# Changing a minibinder against a glutaredoxin

The binder covers a mostly helical surface of a glutaredoxin family protein from Methylobacteriaceae, where nonpolar side chains lie among charged and polar ones. All structures and binding effects here are computed predictions, not laboratory measurements.

Target sequence: MQIRIFGQPDCVWCARAKALCETRAYDHSYTDLTQDSAARAALVERLGADKFPVPQIFVGDRLVGGFTQLALADNSGELQQMIGGE

Starting binder, 94 residues: GSSLSDEEIERRFAEVAERSRNDLRVLLRFFEENPDFAEQLYRLFKARVERGEFGPRARADVAEHERFSKMLPYPQAAEDSAYGALLAAQFMRQ

This is the structural model for those sequences.
Amino acid sequence: MQIRIFGQPDCVWCARAKALCETRAYDHSYTDLTQDSAARAALVERLGADKFPVPQIFVGDRLVGGFTQLALADNSGELQQMIGGE
Amino acid sequence: GSSLSDEEIERRFAEVAERSRNDLRVLLRFFEENPDFAEQLYRLFKARVERGEFGPRARADVAEHERFSKMLPYPQAAEDSAYGALLAAQFMRQ
Repeated sequence: MQIRIFGQPDCVWCARAKALCETRAYDHSYTDLTQDSAARAALVERLGADKFPVPQIFVGDRLVGGFTQLALADNSGELQQMIGGE
Repeated sequence: GSSLSDEEIERRFAEVAERSRNDLRVLLRFFEENPDFAEQLYRLFKARVERGEFGPRARADVAEHERFSKMLPYPQAAEDSAYGALLAAQFMRQ
């Protein structure tokens, strides 16, 4: 399972989520919601809300939440289990 | 307000950590509700890291947190203080 980060430019917490993945060498993608209207519409439908904070972070189809939730999952070992079941 | 002594900060952290059973999610909620304490705990942790007490991983985490905190638009949020305290808790509860 891949970590999927949805964010926007000048988002400090979005940059922080990317940095965590880079430091850990986790496979991840980053989608700029200001440049991808189809992705934004899909996220609106998934979250059931037209406005939401960034970043929004998934592992596969599972919602993790924002940066702090990603960091908590990483430190507990839960994130590693979501990624590969190891 | 006036700052707590290092010993008082450590004692209070130990009490909260025991009460939360070292659950980082419970600790984060406490820090969000108590931003002044969160800030003091992080400052204590940072000082100990700068003295070499937690090794290179803690040093890297503090440096990264400081870098990102400087990038936050004004006004800064209690969320940043709470995350700083969470970093501290990850190393100090071990």

The site includes a stretch from target Val12 to Tyr26 and another from target Phe67 to Glu78. Target residues are always marked as such; all others belong to the binder. Each variant is compared with the parent, the best design so far.

## Variant 1: Glu64Leu, Leu72Ile, Phe91Tyr

Glu64 in helix 4 grazes target Arg16, Ala19 and Thr23, loop residue Leu72 rests on target Val12, and Phe91 has no steady contact. What does changing all three do?

Result: The combination is computed to be favorable and becomes the parent. Leu64 packs against target Ala19 and Leu20, Ile72 reaches target Trp13 as well as Val12, and Tyr91 stays free. Arg57 and Asp61 gain salt bridges to target Asp74 and Arg24, respectively. Better nonpolar packing may help, though no change is isolated.

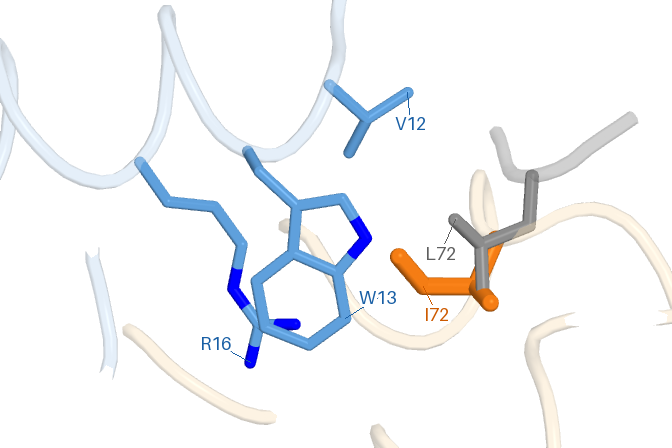
Leu72Ile beside target Val12, Trp13 and Arg16, with the old side chain gray, the new one orange and target residues blue. Dashes in these pictures mark polar contacts in a single prediction; the description keeps to bonds found in a majority of the models.

## Variant 2: Leu86Ala

Leu86 in helix 5 packs against target Leu72. What happens when it shrinks?

Result: Alanine is computed to be favorable and is kept. It only brushes target Leu72, but Gln90 now packs there and hydrogen bonds to that residue's backbone, while Tyr91 bonds to target Asn75. The smaller side chain probably lets the helix settle closer.

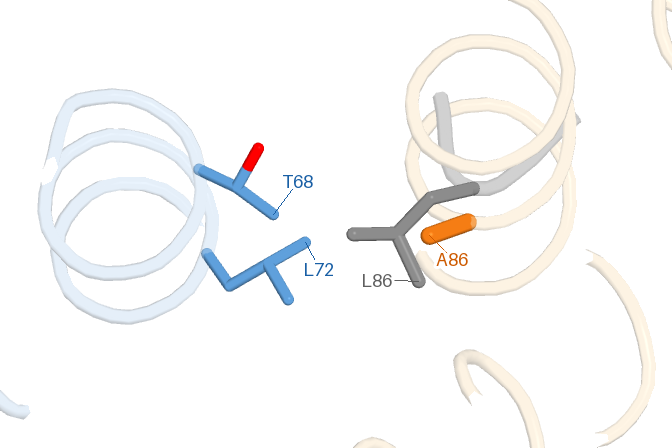
Leu86Ala with target Thr68 and Leu72.

## Variant 3: Asp61Trp

Asp61 forms a salt bridge with target Arg24 and a hydrogen bond with target Asn75. How does a large aromatic ring fare here?

Result: This change is computed to be strongly unfavorable, and the binder has no reliable placement. Tryptophan removes the charge pairing and may crowd this polar spot.

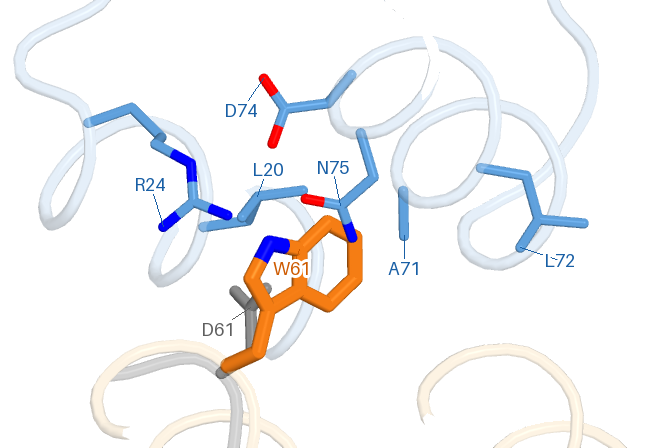
Asp61Trp overlaid on the parent's pose, near target Arg24, Asp74 and Asn75.

## Variant 4: Arg57Lys, His65Trp, Glu79Asp

Arg57 lies against target Arg24 despite their like charges, and bonds to target Asp74 and Asn75. His65 hydrogen bonds to target Arg16, and Glu79 leans on target Trp13. What follows from two charge-preserving changes and a larger ring?

Result: Together they are computed to be highly unfavorable, leaving the binding geometry uncertain. Shorter reach or added bulk could be responsible.

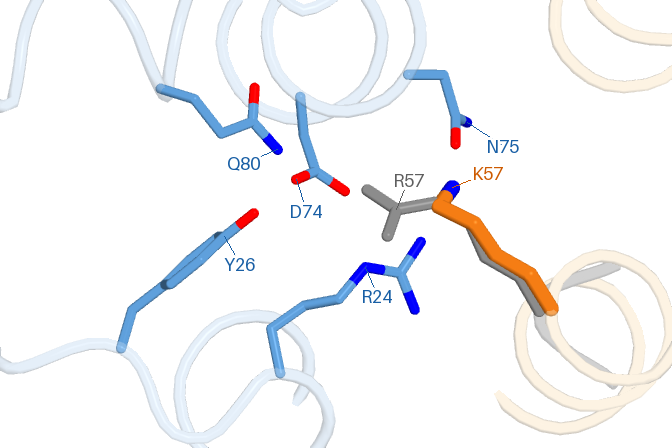
Arg57Lys overlaid on the parent's pose, near target Arg24, Asp74 and Asn75.

## Variant 5: His65Gln, Ile72Glu, Asp80Trp

His65 bonds to target Arg16, Ile72 covers target Val12 and Trp13, and Asp80 touches target Trp13 while pairing with target Arg16. Can polar and nonpolar groups be redistributed here?

Result: The set is computed to be very unfavorable, with no dependable pose. A charge on the nonpolar patch and a lost salt bridge are both plausible causes.

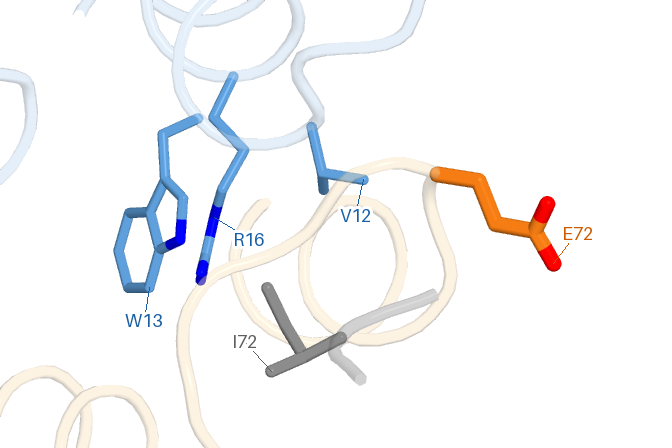
Ile72Glu overlaid on the parent's pose, near target Val12, Trp13 and Arg16.

## Variant 6: Phe68Met, Met71Phe, Ala86Ser

Phe68 spans target Val12, Ala15, Arg16 and Ala19. Met71 touches target Val12, and Ala86 skims target Leu72. What if the ring moves along helix 4 and position 86 gains a hydroxyl?

Result: The computed effect is strongly unfavorable, and no convincing complex emerges. Methionine may not replace the ring's flat surface, although the other changes could also matter.

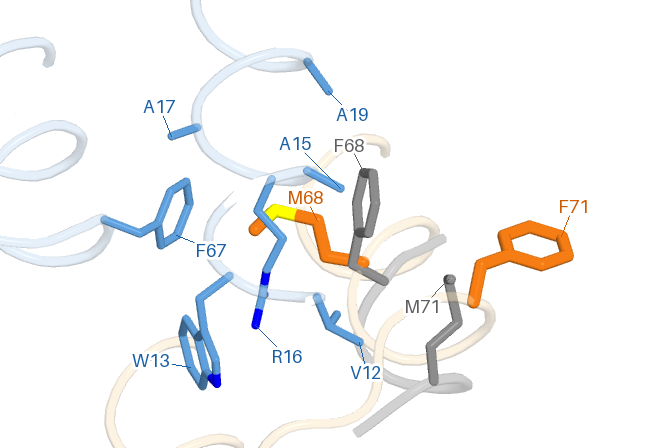
Phe68Met and Met71Phe overlaid on the parent's pose, near target Val12, Ala15, Arg16 and Ala19.

## Variant 7: Arg57Glu, Phe68Tyr, Asp80Leu, Gln90Leu

Arg57 and Asp80 pair with target Asp74 and Arg16, respectively. Phe68 covers the area around target Ala15, and Gln90 bonds to target Leu72 and Asn75. How does the interface take these four changes?

Result: They are computed to be severely unfavorable, and the binder's position is unresolved. Removing several polar links at once is a likely cause, so tyrosine cannot be judged separately.

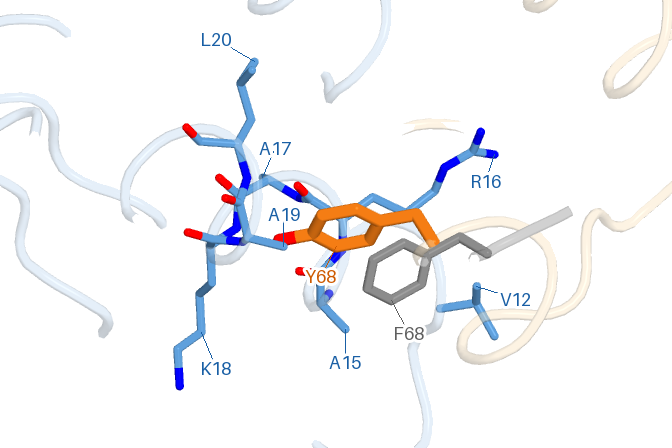
Phe68Tyr overlaid on the parent's pose, near target Val12, Ala15, Arg16 and Ala19.

## Variant 8: Arg57Glu, Phe68Leu, Ala86Asp

Arg57 pairs with target Asp74, Phe68 lies across target Ala15 to Ala19, and Ala86 sits by target Leu72. What do two acids and a leucine bring?

Result: Again the outcome is computed to be strongly unfavorable, without a trustworthy pose. Glu57 could repel target Asp74, Leu68 offers less surface, and Asp86 would face a nonpolar neighbor.

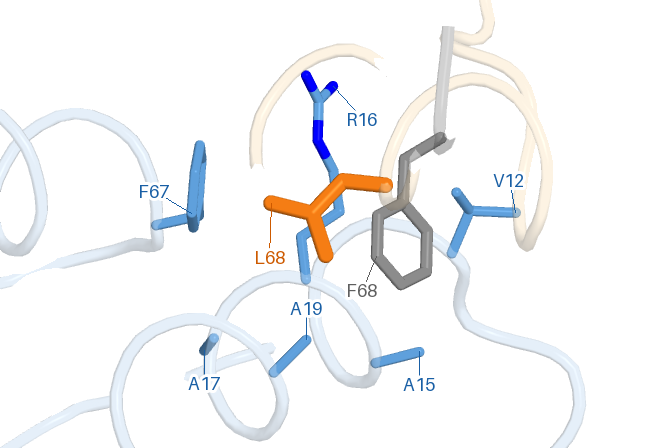
Phe68Leu overlaid on the parent's pose, near target Val12, Ala15, Arg16 and Ala19.

## Variant 9: His65Trp

His65 hydrogen bonds to target Arg16. What does tryptophan do on its own?

Result: It is computed to be highly unfavorable, and the binder finds no clear placement. The larger ring may not fit. This change alone could account for variant 4.

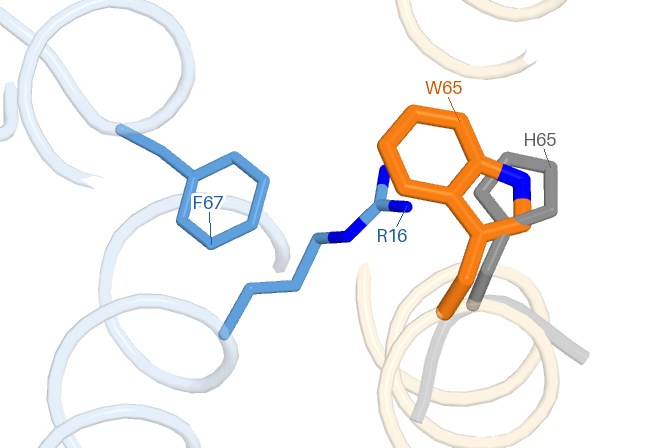
His65Trp overlaid on the parent's pose, near target Arg16 and Phe67.

## Variant 10: Glu79Ser

Glu79 in helix 5 lies against target Trp13. Does its length matter?

Result: Shortening it is computed to be very unfavorable. Ser79 makes no steady contact, which suggests that glutamate's carbon chain provides useful packing against the ring.

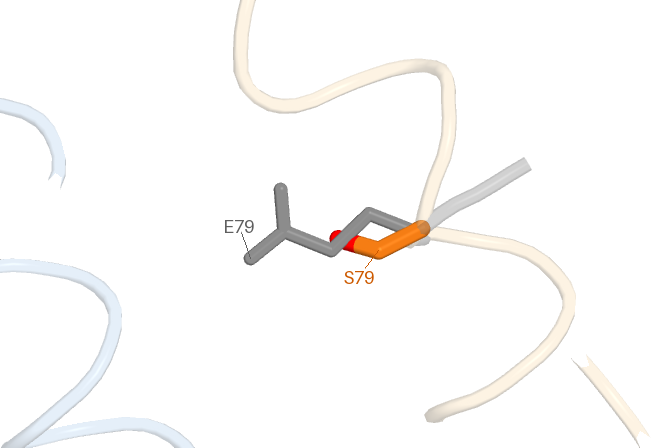
Glu79Ser with the old binder overlaid on the new pose, and no target residue near enough to draw.

## Variant 11: Leu24Lys, Arg25Asn, Met71Lys, Gln94Leu

In the parent, Leu24 and Arg25 in helix 2 and terminal Gln94 have no steady contacts, while Met71 touches target Val12. What comes of changing these four?

Result: This variant is computed to be favorable and becomes the parent. Lys24 forms a salt bridge with target Glu78, Lys71 still packs on target Val12, and Asn25 and Leu94 remain free. The new charge pair may contribute, but is not tested alone.

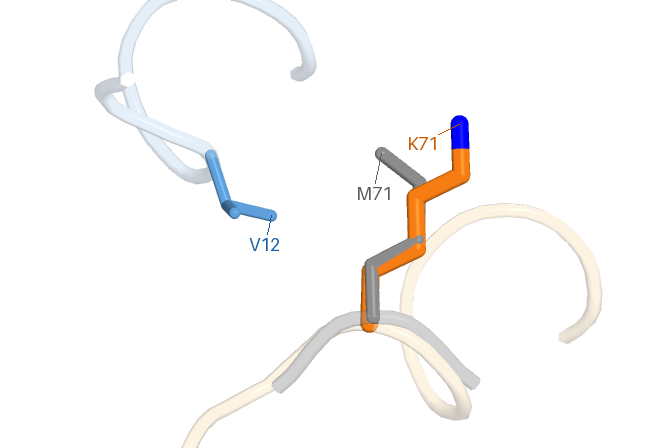
Met71Lys beside target Val12.

## Variant 12: Arg57Thr

Arg57 packs against positively charged target Arg24 and bonds to the side chain and backbone of target Asp74. How does a short, neutral residue compare?

Result: Threonine is computed to be strongly unfavorable. It hardly reaches target Arg24, the bonds to target Asp74 vanish, and Tyr91 stops packing on target Asn75. Arginine's reach and bonding apparently outweigh any repulsion.

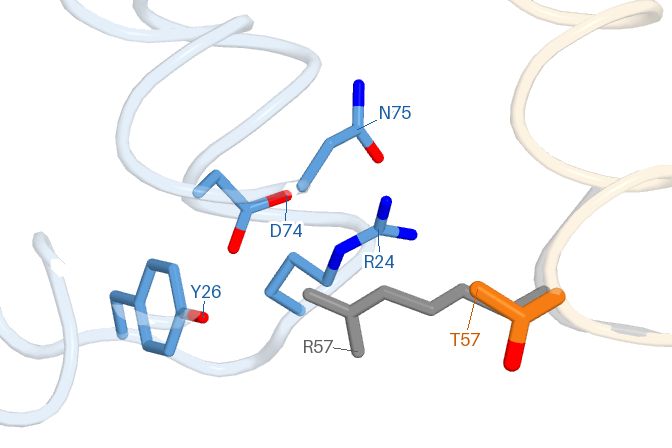
Arg57Thr with target Arg24, Tyr26, Asp74 and Asn75.

## Variant 13: Ile9Val

Ile9 in helix 1 makes no steady target contact. Does trimming it have an effect?

Result: The change is computed to be essentially neutral, and the parent stays. Valine also makes no contact, as expected for a similar residue away from the interface.

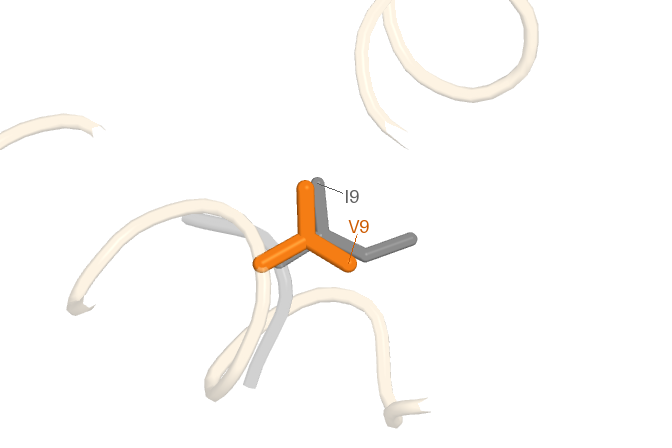
Ile9Val, with no target residue near enough to draw.

## Variant 14: Lys24Tyr, Arg57Phe, Ile72Ala

Lys24 and Arg57 pair with target Glu78 and Asp74, respectively, and Ile72 covers target Val12 and Trp13. What about two rings and an alanine?

Result: The trio is computed to be severely unfavorable, with no reliable arrangement. Losing both salt bridges and some nonpolar cover probably adds up.

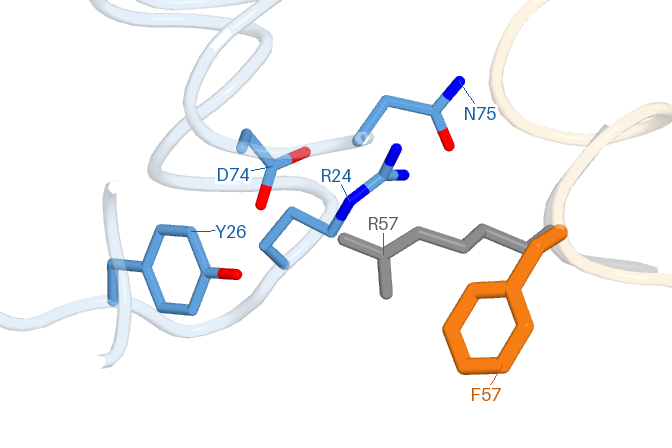
Arg57Phe overlaid on the parent's pose, near target Arg24, Asp74 and Asn75.

## Variant 15: Lys24Ile, Ile72Lys, Gln90Arg

Lys24 pairs with target Glu78, Ile72 rests on target Val12 and Trp13, and Gln90 bonds to target Leu72 and Asn75. What happens when positive charge is relocated?

Result: The effect is computed to be very unfavorable. Ile24 touches target Leu72, but Lys72 loses its packing and sits near like-charged target Arg16. Arg90 packs on target Asn75 without glutamine's hydrogen bonds, and Gln76 loses its bond to target Trp13. Repulsion and lost contacts likely share the blame.

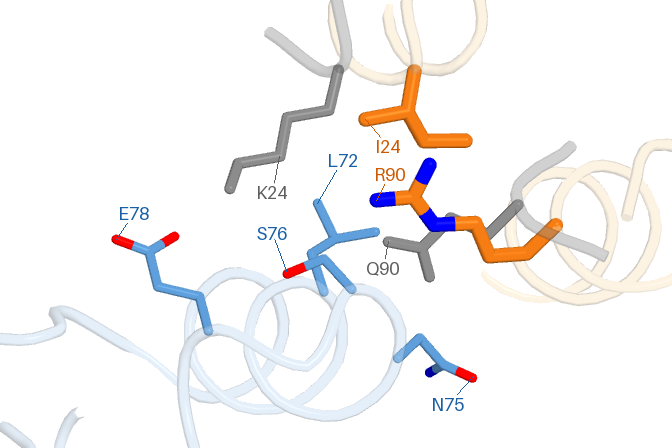
Gln90Arg and Lys24Ile with target Leu72, Asn75, Ser76 and Glu78.

## Variant 16: Gln76Asn

Loop residue Gln76 hydrogen bonds to target Trp13. How does an amide one carbon shorter behave?

Result: Asparagine is computed to be unfavorable. It only grazes target Trp13, seemingly too short to keep the bond.

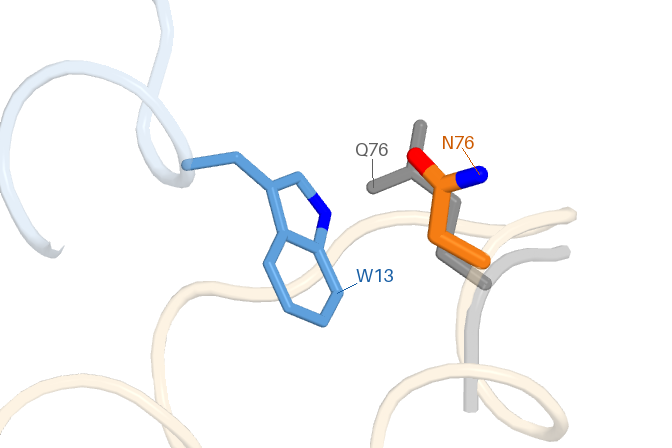
Gln76Asn beside target Trp13.

## Variant 17: Asp61Tyr, Phe68Glu, Gln76Leu, Gln90Leu

Asp61 pairs with target Arg24, and Phe68 packs on target Ala15, Arg16 and Ala19. Gln76 bonds to target Trp13, and Gln90 to target Leu72 and Asn75. What if their chemical characters are switched?

Result: The switch is computed to be highly unfavorable, leaving the pose in doubt. Three polar anchors go and a charge replaces the ring; any of these could hurt.

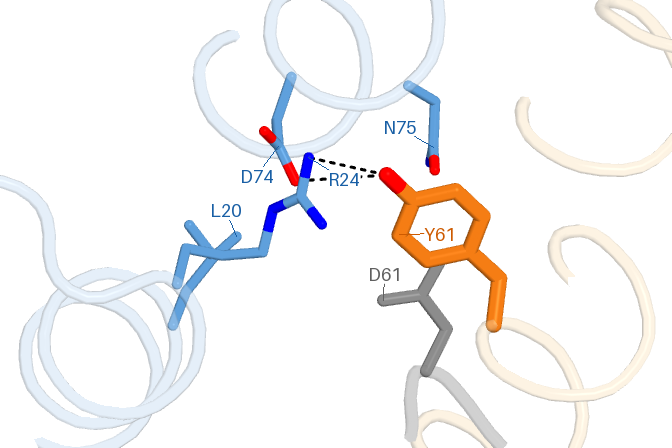
Asp61Tyr with target Leu20, Arg24, Asp74 and Asn75.

## Variant 18: His65Glu, Lys71Trp, Tyr83Ile, Gln90Trp

His65 bonds to target Arg16, Lys71 touches target Val12, Tyr83 covers target Phe67, Thr68 and Ala71, and Gln90 bonds to target Leu72 and Asn75. How does moving the rings around work out?

Result: These changes are computed to be strongly unfavorable, and no credible pose results. Reduced packing at 83 or crowding by the tryptophans may be the reason.

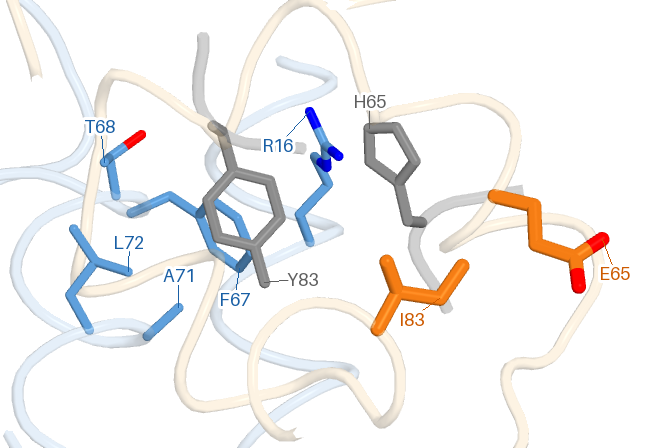
Tyr83Ile and His65Glu overlaid on the parent's pose, near target Arg16, Phe67, Thr68 and Ala71.

## Variant 19: Lys70Pro, Tyr91Thr, Leu94Gln

Lys70 in helix 4 and terminal Leu94 have no steady contacts, while Tyr91 packs on and bonds to target Asn75. What do a proline, a threonine and the original glutamine do?

Result: Together they are computed to be favorable and are kept. Thr91 retains the hydrogen bond, Gln94 bonds to the side chain and backbone of target Asn75, and Leu87 packs there. These gains may offset the loss of His65's bond to target Arg16 and Arg57's to the backbone of target Asp74. Asp61 now lies near that same acid. Pro70 touches no target residue steadily, so contacts do not explain its role.

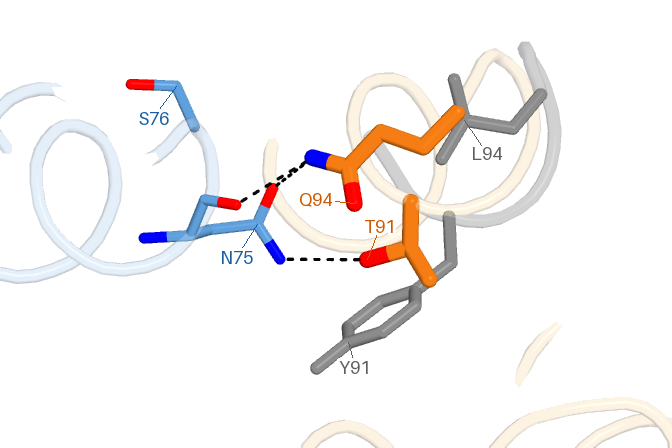
Tyr91Thr and Leu94Gln with target Asn75 and Ser76.

## The final design

Variant 19 is the best overall, computed to be far more favorable than the start, with a confidently predicted interface. It carries Leu24Lys, Arg25Asn, Glu64Leu, Lys70Pro, Met71Lys, Leu72Ile, Leu86Ala and Phe91Thr.

Final sequence: GSSLSDEEIERRFAEVAERSRNDKNVLLRFFEENPDFAEQLYRLFKARVERGEFGPRARADVALHERFSPKIPYPQAAEDSAYGAALAAQTMRQ

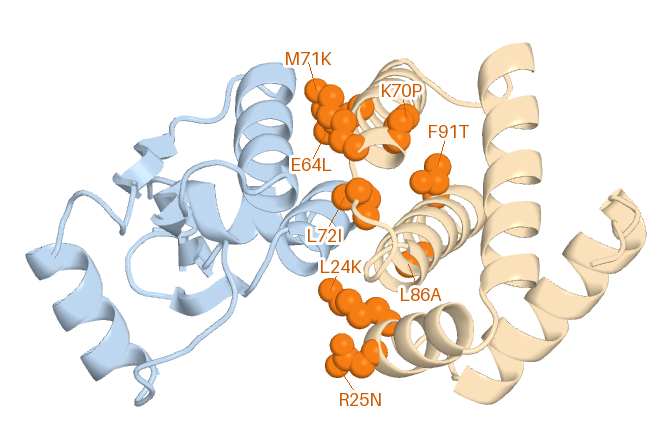
The final complex, with the target pale blue, the binder pale orange and side chains that differ from the start as orange spheres.

## What this target wants

The predictions favor nonpolar cover from Leu64, Phe68 and Ile72 over the stretch from target Val12 to Leu20, and from Leu28 and Tyr83 around target Thr68 and Leu72. Support for these comes from contacts and combined changes. Single changes argue for small alanine at 86, and for Gln76 and Glu79, which are long enough to reach target Trp13.

Around that packing, the predictions favor complementary charges: Arg57 with target Asp74, Asp61 with target Arg24, and Asp80 with target Arg16. Lys24's salt bridge is absent from the final model, so its value is less certain. Gln90, Thr91 and Gln94 supply neutral hydrogen bonding partners for target Asn75.

The clearest things to avoid are tryptophan at 61 or 65 and shortened side chains at 57, 76 or 79. Replacing Phe68 or Gln90, or putting a charge at 72, also looks risky, though those changes appear only in combinations.